Side-chain changes in a minibinder against ATP synthase subunit delta

An isoleucine in a loop of the target, met by side chains from two binder helices, marked this site on ATP synthase subunit delta from an Acidobacteriota bacterium. The sequence used may represent a single domain.

Target sequence: MSLGLVANRYAKALLQIALKEKSVTEMNQALHRFTEMQKSHSDLSNLIQLSIIHPKKKAQVVDLILEKSAFSVTFRHFVQVVTEAGRLPLLSQIQKRFNHLVDEREGCLEAKVSSAHPLTEDQKESLIALLSKRTGKKVRLACDMDPRLVGGLKVQVNSTIIDASIVGLLNQMKLKLLAQS

Starting minibinder, 66 residues: SSAAPAYVIGFALQGVLDVDELRRERRRYRRRIARGGSSPEDRRELRRIDALLSAFRRFARALDRR

Modelled complex:
Amino acid sequence: MSLGLVANRYAKALLQIALKEKSVTEMNQALHRFTEMQKSHSDLSNLIQLSIIHPKKKAQVVDLILEKSAFSVTFRHFVQVVTEAGRLPLLSQIQKRFNHLVDEREGCLEAKVSSAHPLTEDQKESLIALLSKRTGKKVRLACDMDPRLVGGLKVQVNSTIIDASIVGLLNQMKLKLLAQS
Amino acid sequence: SSAAPAYVIGFALQGVLDVDELRRERRRYRRRIARGGSSPEDRRELRRIDALLSAFRRFARALDRR
Repeated sequence: MSLGLVANRYAKALLQIALKEKSVTEMNQALHRFTEMQKSHSDLSNLIQLSIIHPKKKAQVVDLILEKSAFSVTFRHFVQVVTEAGRLPLLSQIQKRFNHLVDEREGCLEAKVSSAHPLTEDQKESLIALLSKRTGKKVRLACDMDPRLVGGLKVQVNSTIIDASIVGLLNQMKLKLLAQS
Repeated sequence: SSAAPAYVIGFALQGVLDVDELRRERRRYRRRIARGGSSPEDRRELRRIDALLSAFRRFARALDRR
């Protein structure tokens, strides 16, 4: 079974639990937070990736870390299941799949925004409102900086939805955002 | 990222993992590599073992300083 299929199975299992407990937002935040902890702490990353640690002992170490970091019992149980199965090295893939499943369920679009300068909160709110009105969906911004964008804004609304009406609106909004600054 | 997780990670490693077991595994991997035919995966595993043993030493020194 491919690692992508395995990660998808764990993400779906977490979503089922989260739906039953009405805790989807909480589980999404927990999974993101734990994934970021792995990325930012090499000792945790080394622990997760090292294959020679017995699965039950690795689960004990990880659960103590999660307990001391105030993660919920439900999230801790999920991580124990993944860890005892020897699949915790898939954490980043599981997080990505879970985030996609949540977005699909809520009818939420991710808009990737690249700009030469940090967007103000007013600019973010205007962009969210514009994209939500045009798409009919809730929009979440994923902002990054590209200093090579001279006075510009680059917006991508998921790889399957780019059309001329969206391009036209982005050009109008680009002029409006530049005039406001 | 937060510096608070670094303390928690060190505490959990010290409280649960057996440093002598990690040292035994380090010797096993070193012998395998010395005999030749080691894979890139074996070398990555050895580096992870070394990194965790270093983390044990750092946390132990921090406790001694109080």

Binder helices 2 and 3 converged on that residue, target Ile52, while helix 1 lay across target Val61, Leu64 and Ile65. All structures were predicted by computer, and every outcome was calculated from the modelled interface rather than measured. Each step made one change to the running best, initially the starting design.

The first step, p.Phe11Arg, replaced a helix 1 ring that rested on target Leu64 and Lys68. The variant underperformed in silico. Arginine made no lasting contact, suggesting that a flexible, positively charged chain was poorly suited to a leucine flanked by lysine.

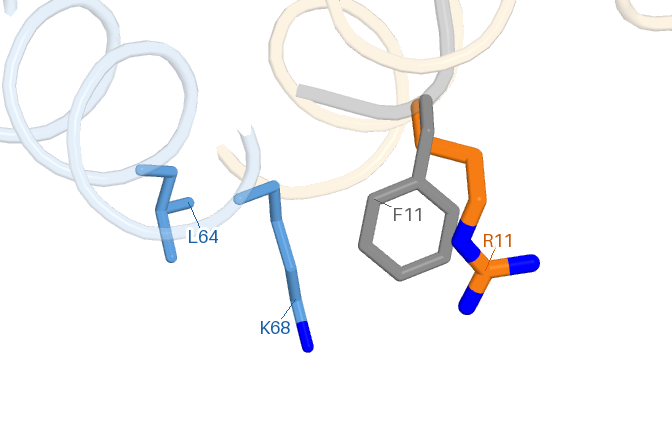
Binder p.Phe11Arg, with the old side chain in gray, the new one in orange, and target Leu64 and Lys68 in blue. Only one of the repeated predictions is pictured each time, with dashes for its possible hydrogen bonds; some don't hold up in repeat predictions, and the text doesn't count them.

In p.Val8Glu, an acid replaced the helix 1 valine lying against target Ile65 and Lys68. Predicted binding was weaker. The variant could not be placed reliably, so the cost of burying a charge against isoleucine was only a possible explanation.

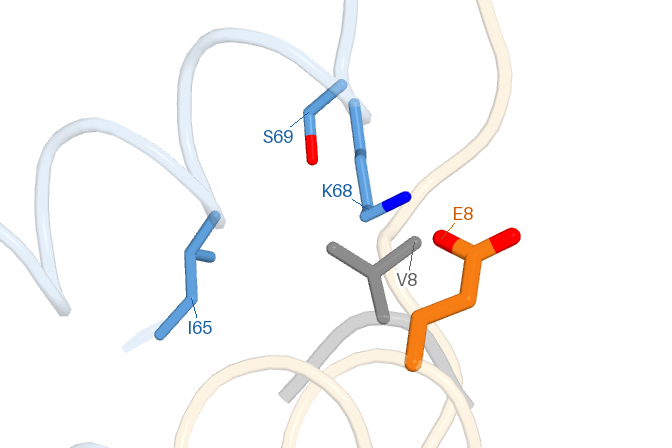
Binder p.Val8Glu with target Ile65, Lys68 and Ser69.

Binder Glu21, in helix 2, only grazed target Lys57 before p.Glu21Trp. This variant scored far above the starting design and became the running best. Tryptophan lay against target Ile52 and Ile53, and binder Val16 gained contact with target Gln60. The broad indole probably helped by covering hydrophobic loop surface.

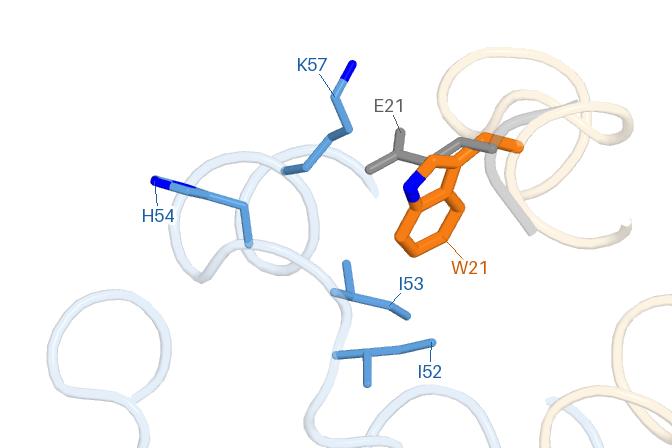
Binder p.Glu21Trp with target Ile52, Ile53, His54 and Lys57.

Further along helix 2, p.Tyr29Trp enlarged a ring that touched target Ile52. Predicted binding was essentially unchanged, and tyrosine stayed. Tryptophan met the same isoleucine, apparently finding nothing more to cover.

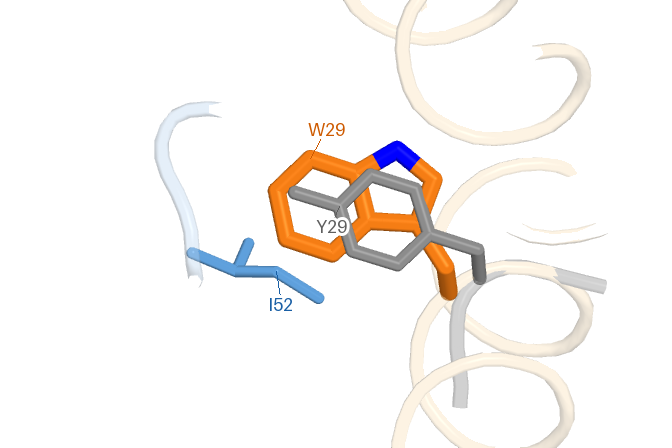
Binder p.Tyr29Trp with target Ile52.

The change p.Leu52Gln altered a helix 3 leucine seated on target Asn46 and Leu47. It was predicted to be severely damaging. No dependable binding geometry emerged, but a polar amide may have been a poor substitute for leucine-to-leucine packing.

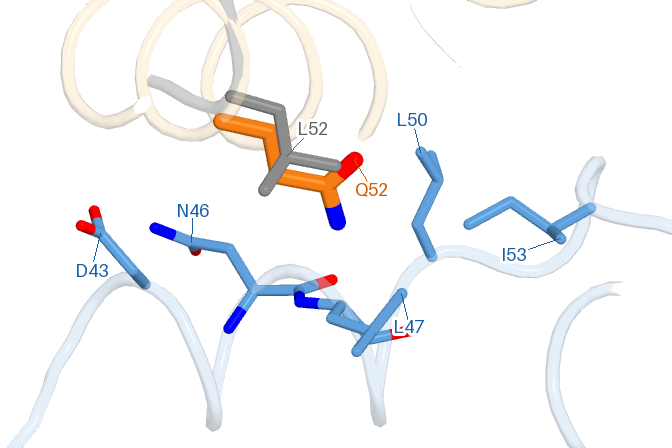
Binder p.Leu52Gln, laid onto the earlier design's pose, with target Asn46, Leu47 and Leu50.

Next, p.Leu22Met replaced a helix 2 leucine in marginal contact with target Leu50. The variant scored below the running best. Methionine held no consistent contact with the target, although so small a difference did not readily explain the result.

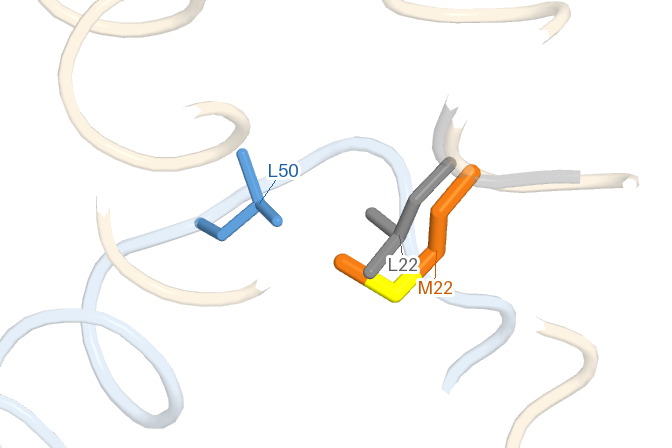
Binder p.Leu22Met with target Leu50.

With p.Trp21Asp, a short acid took the place of the indole covering target Ile52 and Ile53. The design was predicted to bind far more weakly. Aspartate found no stable partner, and binder Leu52 lost target Leu47. Both acids seen at position 21 thus trailed tryptophan, consistent with a preference for a large nonpolar surface.

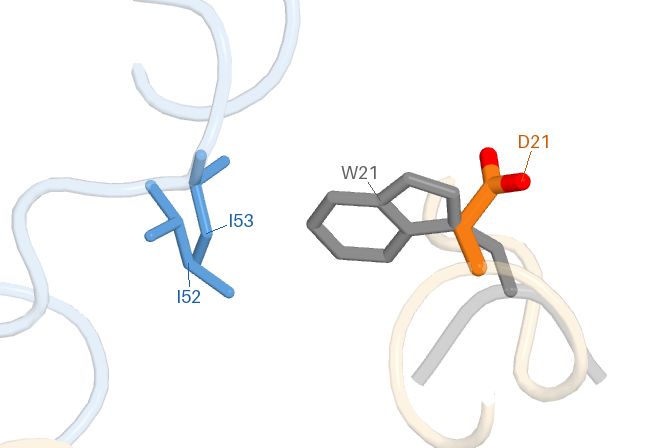
Binder p.Trp21Asp with target Ile52 and Ile53.

In helix 1, p.Ala12Phe replaced an alanine that now contacted target Val61, Leu64 and Ile65. It underperformed by a wide margin in silico. The ring reached target Leu64, Ile65 and Lys68, but binder Val8 lost target Ile65 and Lys68, and binder Phe11 lost target Leu64. The added bulk probably pushed these neighbours off the surface.

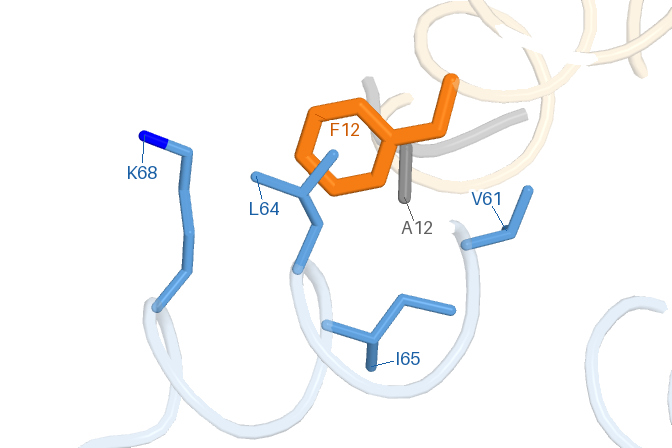
Binder p.Ala12Phe with target Val61, Leu64, Ile65 and Lys68.

The step p.Glu45Leu removed a helix 3 glutamate that touched target Leu50 and hydrogen-bonded to the backbone and side chain of target Ser51. It was predicted to be tolerated, without gain, and was not kept. Leucine retained only the Leu50 contact, while binder Arg48 gained a hydrogen bond to target Asn46, perhaps offsetting the lost bonds.

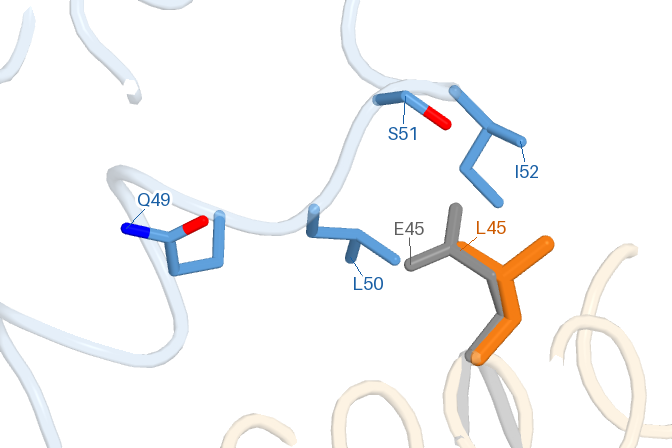
Binder p.Glu45Leu with target Gln49, Leu50, Ser51 and Ile52.

Binder Ile9 sat in helix 1 among target His41, Asp43, Leu44 and Ile65. After p.Ile9Tyr, predicted binding was much weaker. The arrangement of the complex became uncertain; plausibly, the long, rigid phenol did not fit the space that held isoleucine.

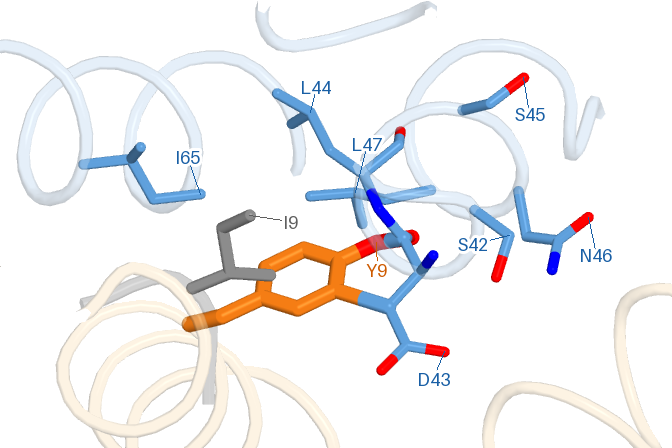
Binder p.Ile9Tyr with target Asp43, Leu44, Leu47 and Ile65.

In helix 3, p.Arg48Tyr replaced an arginine lying along target Asn46, Gln49 and Leu50. The variant scored far below the running best. Its placement was too uncertain to assign contacts, though a rigid ring may have been unable to follow this surface.

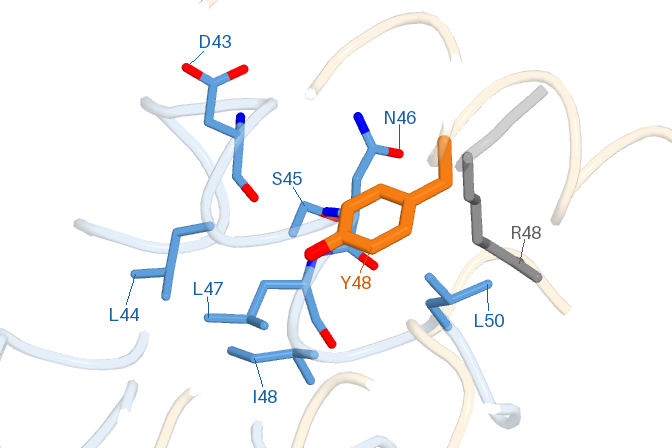
Binder p.Arg48Tyr, laid onto the earlier design's pose, with target Asn46, Leu47 and Leu50.

The same arginine, still against target Asn46, Gln49 and Leu50, then underwent p.Arg48Leu. This change was predicted to be advantageous and was carried forward. Leucine kept those partners, while binder Ile9 gained target Met37 and binder Leu52 gained target Leu50. A compact aliphatic chain may have reproduced the packing of arginine's stem while allowing a closer fit.

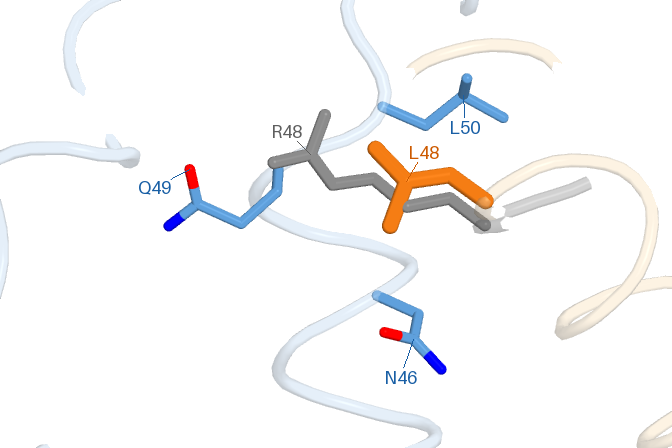
Binder p.Arg48Leu with target Asn46, Gln49 and Leu50.

Near the start of helix 1, p.Pro5Glu replaced a proline touching target His41. The variant outperformed the running best in silico and took its place. Glutamate contacted target Met37 and His41 and hydrogen-bonded to the histidine, although binder Ile9 lost Met37. Pairing a carboxylate with the imidazole was the likely benefit.

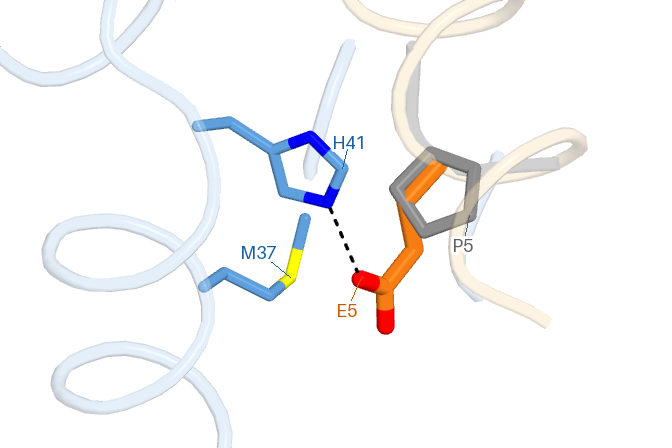
Binder p.Pro5Glu with target Met37 and His41.

On this background, p.Leu48Arg restored the original residue where leucine met target Asn46, Gln49 and Leu50. The two designs scored about level, and leucine remained. Arginine kept the same partners, but binder Arg44 lost a hydrogen bond to target Gln49, and binder Leu52 lost target Leu50. Leucine's earlier advantage may therefore have depended on context; the contacts did not explain the tie.

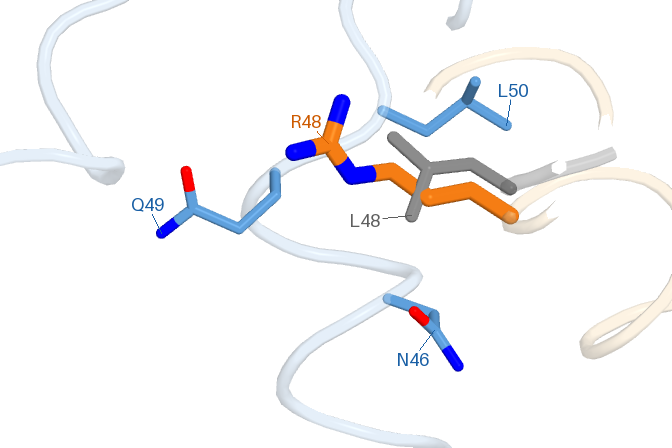
Binder p.Leu48Arg with target Asn46, Gln49 and Leu50.

The change p.Val16Ile lengthened a helix 1 side chain resting on target Lys57, Gln60 and Val61. It was predicted to be neutral and was not adopted. Isoleucine also reached target Leu64, which may have added little because binder Phe11 and Ala12 already covered it.

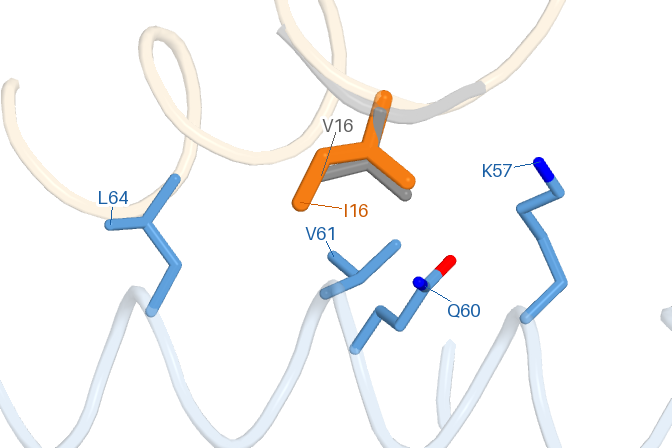
Binder p.Val16Ile with target Lys57, Gln60, Val61 and Leu64.

At the binder's amino end, p.Ser2Arg replaced a serine that just brushed target His41. Predicted binding hardly moved, and serine was retained. Arginine hydrogen-bonded to the backbone of target Ser40, a peripheral interaction probably worth little in competition with water.

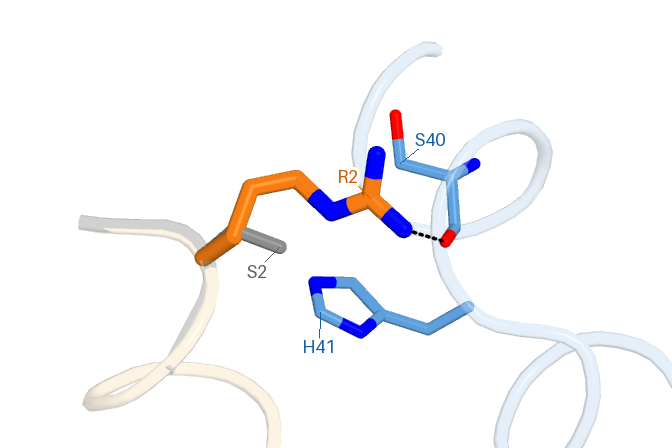
Binder p.Ser2Arg with target Ser40 and His41.

With p.Val8Ile, the binder valine against target Ile65 and Lys68 grew by one carbon. The variant matched the running best in silico without replacing it. Its partners were unchanged, which, together with the glutamate result, suggested that hydrophobic character mattered more here than exact size.

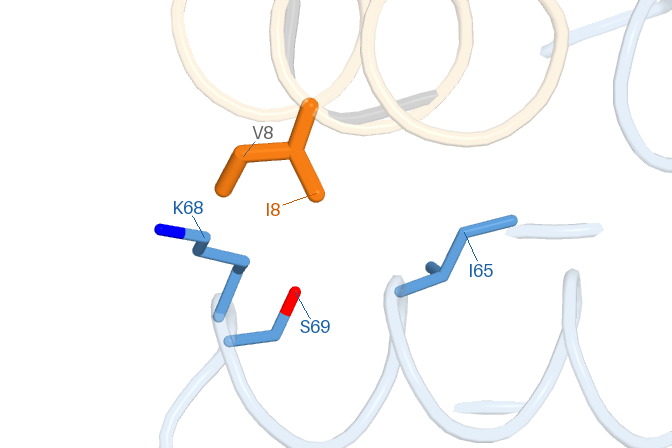
Binder p.Val8Ile with target Ile65, Lys68 and Ser69.

The step p.Phe11Met exchanged the ring on target Leu64 and Lys68 for a flexible thioether. It was predicted to be tolerated but no better, so phenylalanine stayed. Methionine touched only Lys68. Since arginine had fared worse, the position appeared to need a nonpolar side chain, though not necessarily a ring.

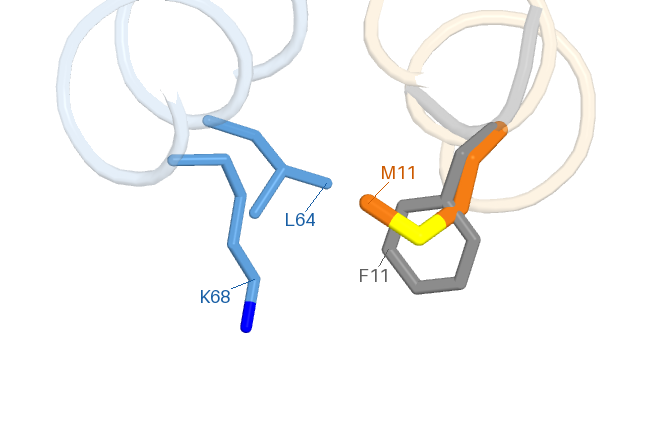
Binder p.Phe11Met with target Leu64 and Lys68.

The best design overall carried p.Pro5Glu/p.Glu21Trp/p.Arg48Leu. It was predicted to bind far more tightly than the starting design, and its interface was modelled with confidence.

Final sequence: SSAAEAYVIGFALQGVLDVDWLRRERRRYRRRIARGGSSPEDRRELRLIDALLSAFRRFARALDRR

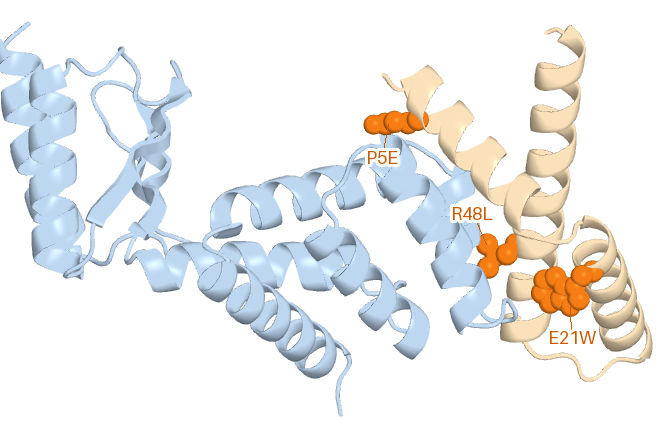
The final complex, with the target in pale blue, the binder in pale orange, and side chains that differ from the start as orange spheres.

Taken together, the predictions favored a largely hydrophobic binder face with polar partners at its edges. The largest gain came from tryptophan at binder position 21, over target Ile52 and Ile53. In helix 3, they favored leucine at position 52, against target Leu47 and Leu50, and leucine at 48, although arginine equalled it once binder Glu5 was present. In helix 1, they favored glutamate at 5 beside target His41, valine or isoleucine at 8, isoleucine at 9, phenylalanine or methionine at 11, and a small residue at 12. The salt bridge from binder Arg58 to target Asp43 appeared in both starting and final designs but was not tested.

Binder positions 2, 16, 29 and 45 accepted the alternatives tried without predicted benefit. The predictions argued against acids at 8 and 21, arginine at 11, methionine at 22 and glutamine at 52. They also favored keeping aromatic bulk over the target's isoleucine loop and away from binder positions 9, 12 and 48, where there appeared to be little room for a ring.